The target is a plasmid stabilization system protein from Deinococci.

Target sequence: MAYTLAISKRVGKDMAGLPKEARERIIEKLKELANEPFAPGTIKLKGEASYRVRVGDYRIVFDVDTKTQTITVLAVGDRKDIYKR

Starting nanobody, numbered sequentially along its chain: QVQLVESGGGLVQPGGSLRLSCAASRSLDSDYPMGWYRQAPGKERESVASHVLDDFTFYADSVKGRFTISRDNAKNTVYLQMNSLKPEDTAVYYCTTLNVRRRRISWGQGTQVTVSS

Predicted complex (target, then binder):
Amino acid sequence: MAYTLAISKRVGKDMAGLPKEARERIIEKLKELANEPFAPGTIKLKGEASYRVRVGDYRIVFDVDTKTQTITVLAVGDRKDIYKR
Amino acid sequence: QVQLVESGGGLVQPGGSLRLSCAASRSLDSDYPMGWYRQAPGKERESVASHVLDDFTFYADSVKGRFTISRDNAKNTVYLQMNSLKPEDTAVYYCTTLNVRRRRISWGQGTQVTVSS
């Protein structure tokens, strides 16, 4: 069952600042998550209602709403930098 | 608060094409992704296509390669071009927009698409 992806303007700008190859891999991962948000590699963040997956040196932090079948991308970035947010 | 009005549904033969339109009642910025869901008889509602970013569109595997979503921001309108239609595409198609900050989906009234000989 496919989920709707939502990406804010701020996260979209962050993605535009990534190397092209990294951006392409992140987009492909988001498409995979839309079809299977809890596939192996999805990790629930402790103390928050959010999840993460890794894409190379980058991480995607996202929220899943099963009632609306929506994935909201909360952050995308280098794993060192994503913790600052 | 946003009203969405779909049009373009109808009866078409297998292999045919239809273009759905959805007009929003006001201008929507990039924090309001627009997309299409469908619901076939006896099935749950499913996401079909979404305009996520200008360079990022999503399609369900069942329609990939046959359906194309596009958005005309000047007209506050999103379109769904549906080619090579199959009986399995028969459903009510709903236009949606998502308020990303409030996590609230708005739905149109739906438009019926029937693919039958």

All structures and binding effects described here come from computation rather than experiment.

Round 1 makes the binder swaps P33K, T57I and V100I. P33 in CDR1 rests on target A6, T57 in CDR2 grazes target K31, and V100 in CDR3 meets target S8. The variant ranks worse than the starting design, which remains the incumbent. No reliable pose emerges, so contacts cannot explain the result.

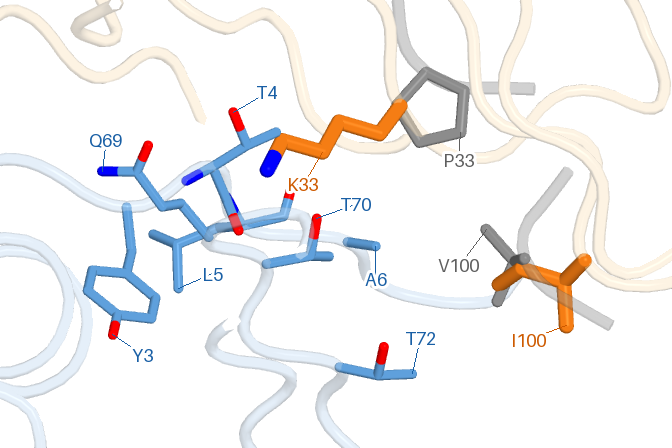
V100I and P33K overlaid on the earlier pose near target T4, A6 and T70, with old side chains gray, new ones orange and target residues blue. The close-ups each come from a single predicted structure, whose polar contacts are dashed; the discussion ignores those that don't recur across predictions.

Round 2 tries D31F, S50T and L53Y. D31 in CDR1 hydrogen-bonds to the backbone of target K9, while in CDR2, S50 brushes target T4 and L53 lies against target I7 and G12. The swaps are expected to hurt. The pose is uncertain, though a phenylalanine side chain cannot supply that hydrogen bond.

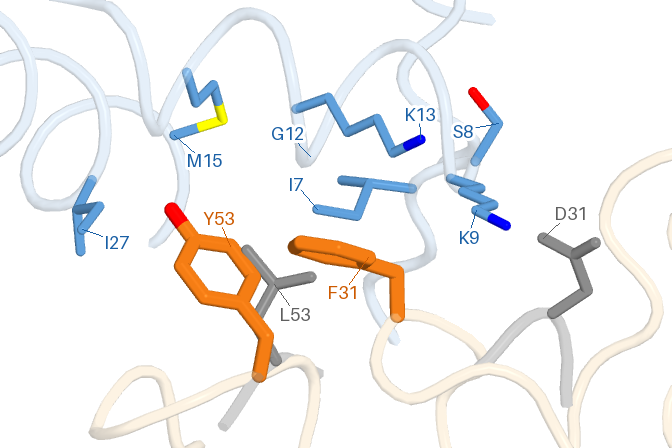
L53Y and D31F with target I7, K9 and G12.

Round 3 pairs S50Y with F56Y. S50 just reaches target T4, whereas F56 in CDR2 sits between target strand residues L5 and I7 and helix residues I27, L30 and K31. The pair is predicted to weaken binding. No dependable placement results, but this largely hydrophobic patch may suit a hydroxyl poorly.

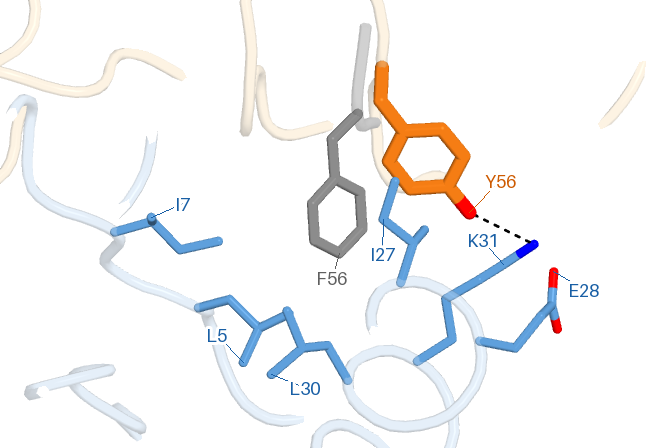
F56Y among target L5, I7, I27 and L30.

Round 4 introduces F58W and R103S. F58 in CDR2 contacts target A2, K31 and A34, and R103 in CDR3 forms a salt bridge with target D63. This design ranks worse. Its pose is unresolved, leaving the bulkier ring and the lost charge as possible causes.

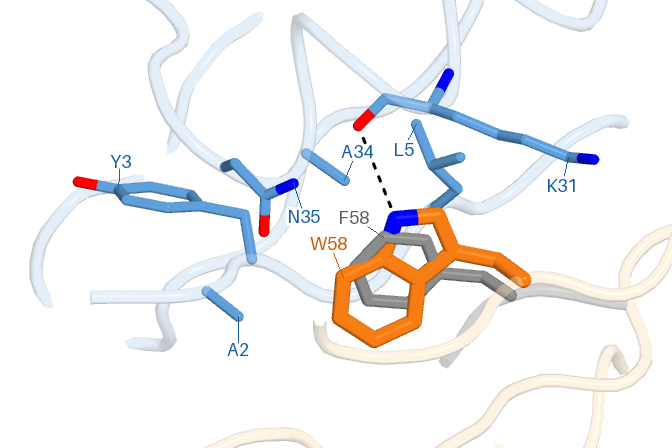
F58W beside target A2, K31 and A34.

Round 5 combines S30G with F56Y. S30 in CDR1 skims target I7 and K9, and F56 occupies the patch between strand and helix. The combination is predicted to be harmful. It cannot be placed reliably, and although suspicion of tyrosine grows, neither round isolates it.

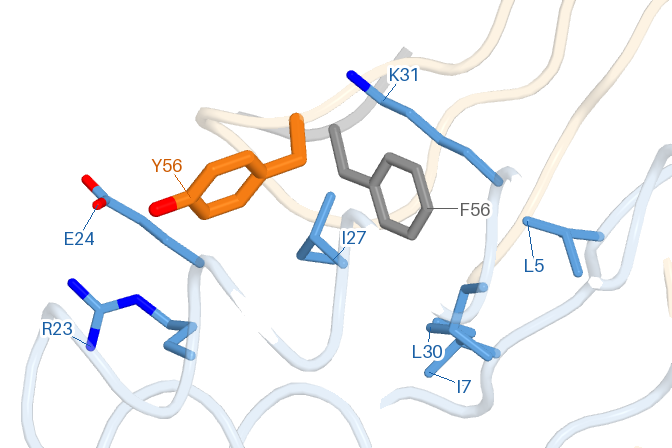
F56Y with target I7, I27, L30 and K31.

Round 6 makes L53I, F58I and R103K. L53 touches target I7 and G12, F58 touches target A2, K31 and A34, and R103 pairs with target D63. The variant ranks far better and becomes the incumbent. The pose shifts: I53 keeps target I7, I58 meets target L5 and K31, and K103 preserves the salt bridge. Binder D31 also settles against target S8 and K9, though framework Y37 loses its hydrogen bond to target T68. A smaller hydrophobic residue at 58 may let the binder seat better, but the credit belongs to the set.

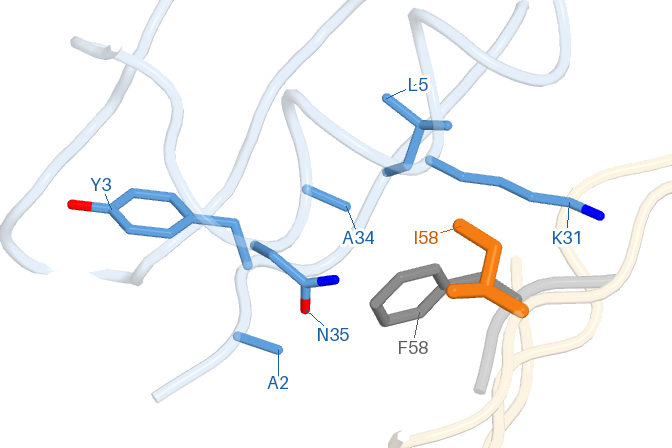
F58I near target L5, K31 and A34.

Round 7 tests D54G, I58N and I105L. D54 in CDR2 has no lasting target contact, I58 leans on target L5 and K31, and I105 in CDR3 rests on target T70. The swaps are expected to reduce affinity sharply. G54 stays uninvolved, N58 only brushes the target, and L105 meets target T68. Losing nonpolar packing at 58 is a plausible cause.

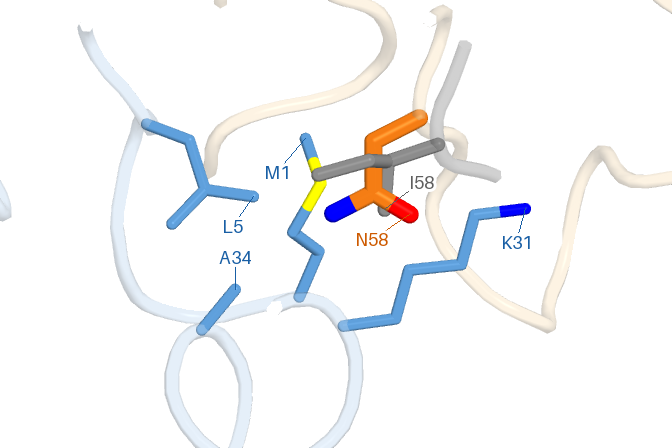
I58N with target L5, K31 and A34.

Round 8 pairs P33T with I105L. P33 lies on target T4 and A6, and I105 on target T70. The pair is predicted to strengthen binding, and both swaps carry forward. T33 retains target A6 and hydrogen-bonds to the backbone of target L5, while L105 contacts target T4. Threonine offers the strand a hydroxyl that proline lacks, which probably contributes.

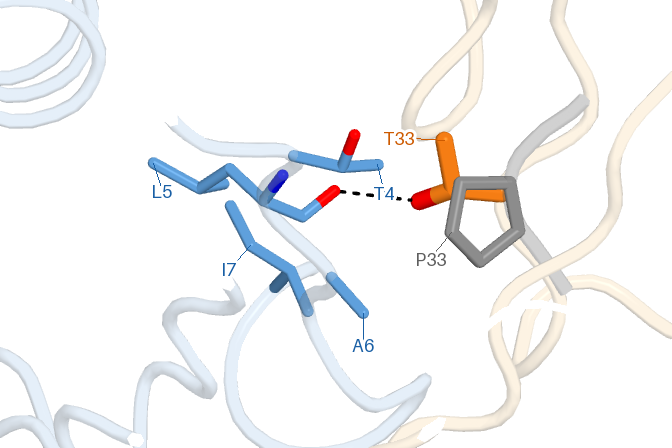
P33T along target T4, L5, A6 and I7.

Round 9 brings S30W and L98F. S30 lightly touches target I7 and K9, while L98 in CDR3 spans target T4, L5, A6 and T70. The result ranks worse than the incumbent. W30 presses against target K9, but F98 loses target L5, and binder K103 loses a backbone hydrogen bond to target T68. A rigid ring may fit these strands less well than leucine.

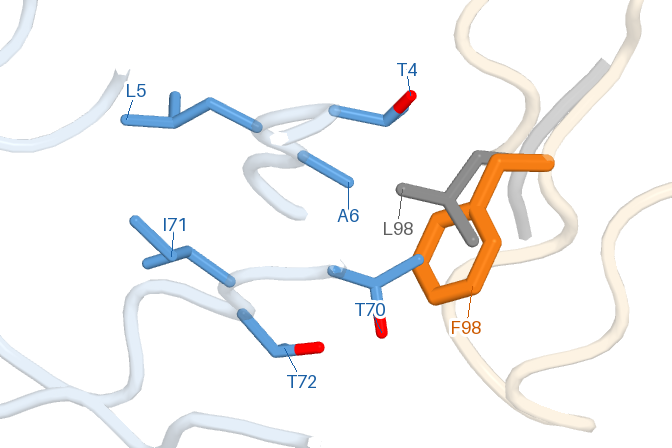
L98F beside target T4, A6, T70 and T72.

Round 10 changes CDR2 with S50T, D55Y and Y59F. D55 forms a salt bridge with target R23, while neither S50 nor Y59 engages the target steadily. The set is expected to hurt considerably. In a shifted pose, Y55 meets target K9, G12 and K13, T50 grazes target L5, and F59 makes a backbone hydrogen bond to target K31. These gains apparently fail to replace the salt bridge and the lost hydrogen bonds of binder D31 and T33.

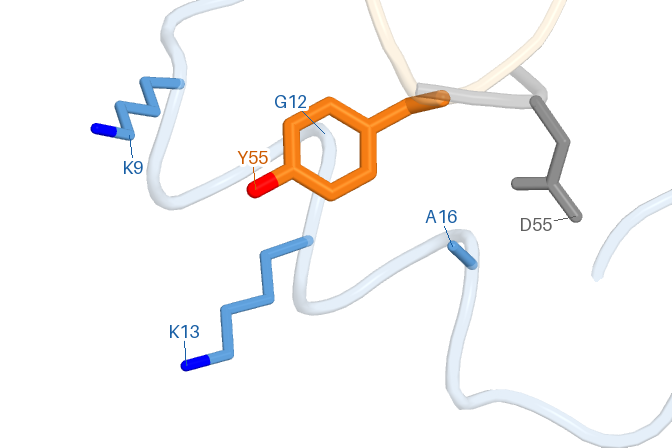
D55Y near target K9, G12 and K13, with the old binder overlaid on the new pose.

Round 11 tries T33I, S50R and I53Q. T33 bonds to the backbone of target L5, S50 has no steady partner, and I53 skims target I7, S8, K9 and G12. The variant ranks far worse. There is no trustworthy pose to interpret, though isoleucine lacks the hydroxyl that T33 offers the target.

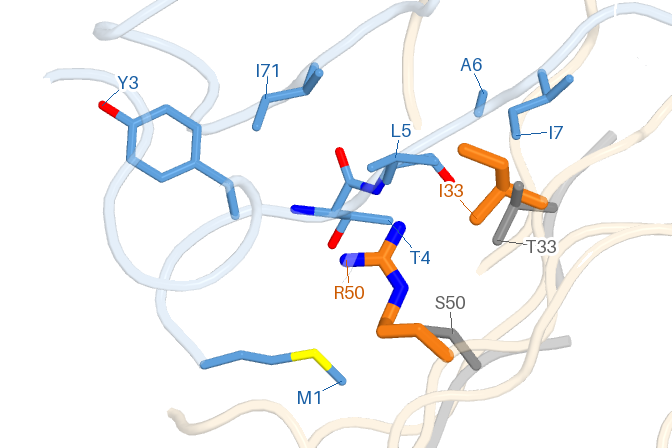
T33I and S50R overlaid on the earlier pose near target T4, L5 and A6.

Round 12 makes D31N, F56L and V100A. D31 bonds to the backbone of target K9, F56 covers target L5, I7, I27, L30 and K31, and V100 touches target A6, I7, S8 and T72. The swaps are expected to enhance affinity, giving a new incumbent. N31 keeps the hydrogen bond and adds packing against target S8 and K9. L56 retains the helix contacts, and A100 gives up only target T72. Binder V52 and I53 gain target A6 and I7 respectively, suggesting that smaller side chains let their neighbors approach the strand.

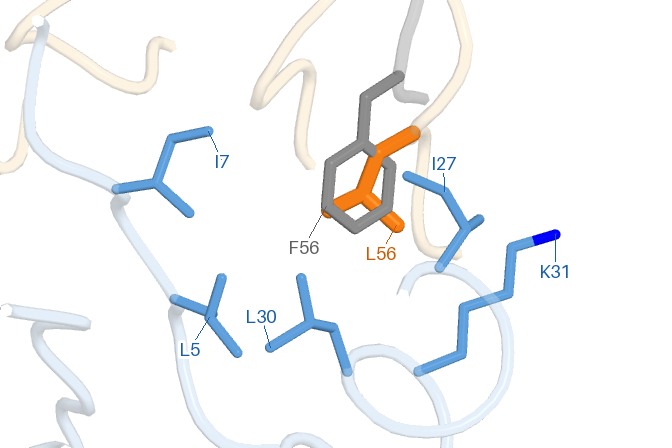
F56L with target I27, L30 and K31.

Round 13 introduces I53R, R101L and L105I. I53 rests on target I7, R101 in CDR3 brushes target S8, and L105 contacts target T70. Together they are predicted to be very harmful. The binder's placement is uncertain, but putting a charge beside hydrophobic target I7 could be costly.

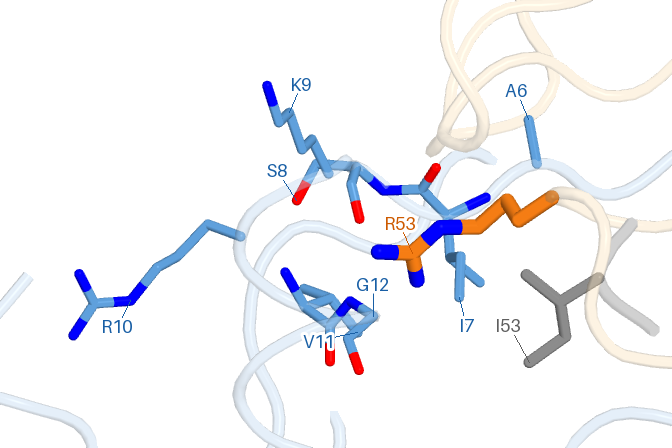
I53R overlaid on the earlier pose near target I7, K9 and G12.

Round 14 combines T33P, L56V and A100N. T33 bonds to target L5, L56 lies against target I27, L30 and K31, and A100 against target A6, I7 and S8. Binding is predicted to weaken greatly. No reliable pose is found, though proline cannot reproduce threonine's hydrogen bond and valine may be too short for the helix patch.

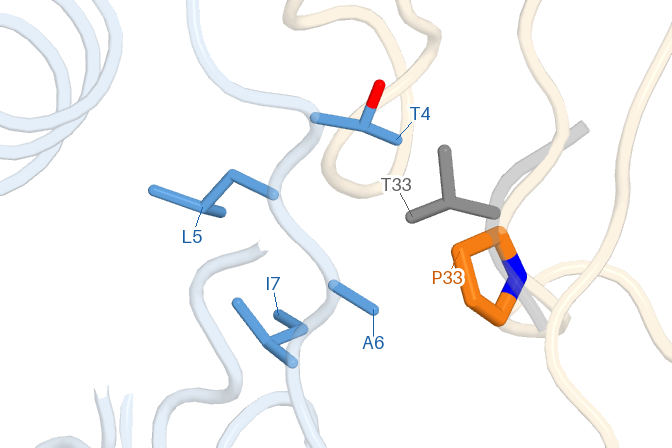
T33P overlaid on the earlier pose beside target T4, L5 and A6.

Round 15 tests L56Y, L98R and L105I. L56 contacts the target helix, L98 spans target T4, L5, A6, T70 and T72, and L105 touches target T70. This design ranks far worse. With its pose unresolved, a poor fit of long, charged arginine across the strands is only a conjecture.

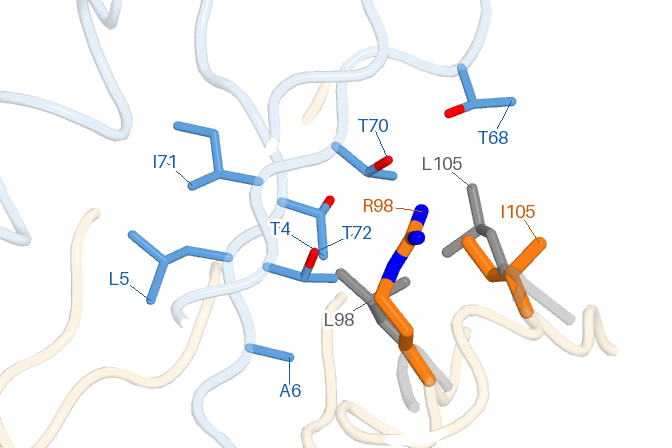
L98R and L105I overlaid on the earlier pose near target T4, A6 and T70.

Round 16 brings N31D, L56Y and I58D. N31 engages target S8 and K9, L56 the target helix, and I58 target A34. A large reduction in affinity is expected. D31 keeps the backbone hydrogen bond and Y56 adds target L5, but D58 makes no lasting contact. A carboxylate probably suits the nonpolar site poorly, and tyrosine may add to the cost.

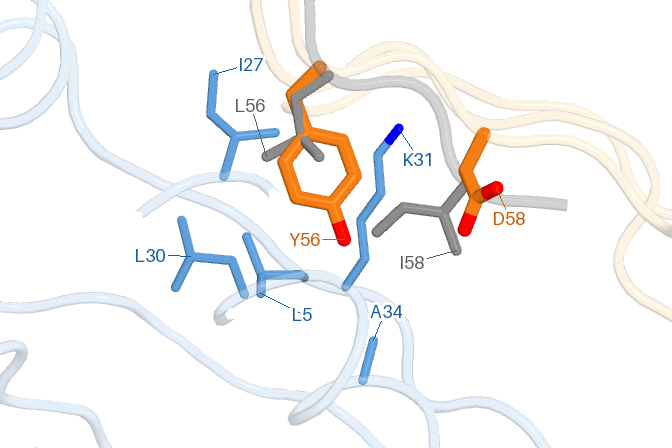
L56Y and I58D with target L5, I27, K31 and A34.

Round 17 pairs L56V with A100E. L56 meets target I27, L30 and K31, and A100 meets target A6, I7 and S8. The pair is expected to hurt badly. The binder shifts, taking V56 to target A16 and E100 to target S8 and K9. E100 bonds to the latter's backbone, while binder N31 and T33 lose their previous hydrogen bonds. Either the shorter valine or the larger, charged glutamate could disfavor the earlier seating.

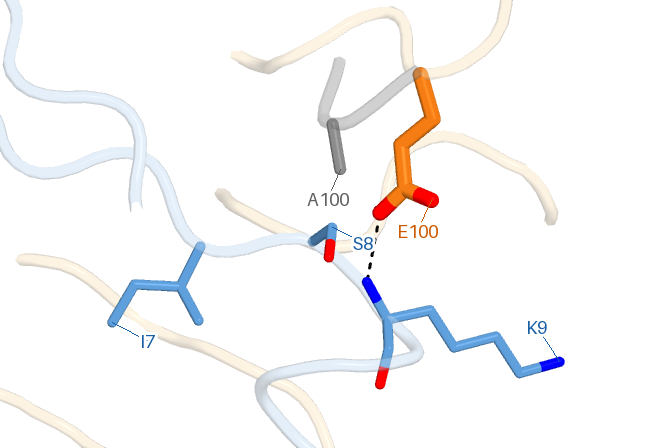
A100E near target I7, S8 and K9, with the old binder overlaid on the new pose.

Round 18 makes S50N and I58L. S50 grazes target T4, and I58 rests on target A34. The swaps are predicted to be harmless, ranking about the same, and the incumbent stays. N50 lies against target T4, and L58 against target K31 and A34. Leucine likely does much the same job as isoleucine, and the added contacts bring no evident gain.

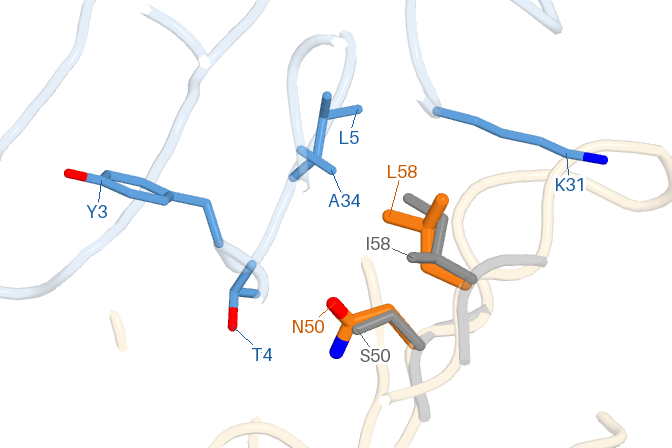
I58L and S50N with target T4, K31 and A34.

The best design is the one from round 12, carrying D31N, P33T, L53I, F56L, F58I, V100A, R103K and I105L. It ranks far better than the start, and its interface is predicted with confidence.

Final sequence: QVQLVESGGGLVQPGGSLRLSCAASRSLDSNYTMGWYRQAPGKERESVASHVIDDLTIYADSVKGRFTISRDNAKNTVYLQMNSLKPEDTAVYYCTTLNARRKRLSWGQGTQVTVSS

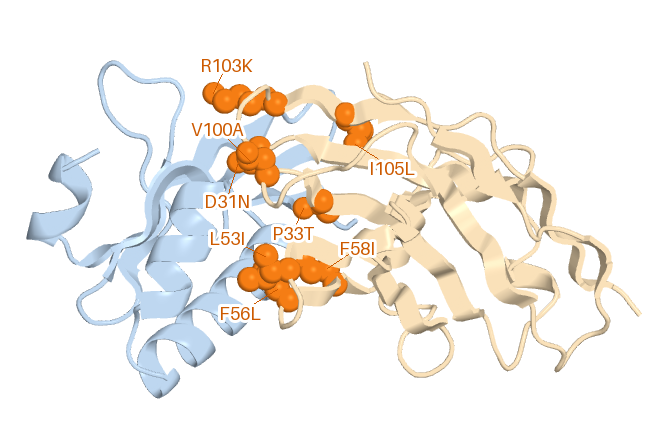
The final complex, with the target pale blue, the binder pale orange and side chains that differ from the start as orange spheres.

Because swaps always come in groups, preferences at single positions remain inferences. The predictions favor a binder that follows the target from T4 to K9. Compact polar residues, binder N31 and T33, hydrogen-bond to that stretch's backbone, and framework Y37 bonds to target T4. Aliphatic binder residues V52, I53, L98 and a small A100 pack along it, while L98 and L105 reach target T70 on another strand. Against the target helix, the predictions prefer medium-sized aliphatic side chains: leucine at binder position 56, and isoleucine or leucine at 58. They also favor keeping complementary charges, with binder D55 facing target R23 and binder K103 facing target D63.

On the same evidence, the binder should avoid tyrosine or valine at 56, polar or charged residues at 53 and 58, bulkier residues at 98 and 100, and swaps that sacrifice the backbone hydrogen bonds or salt bridges.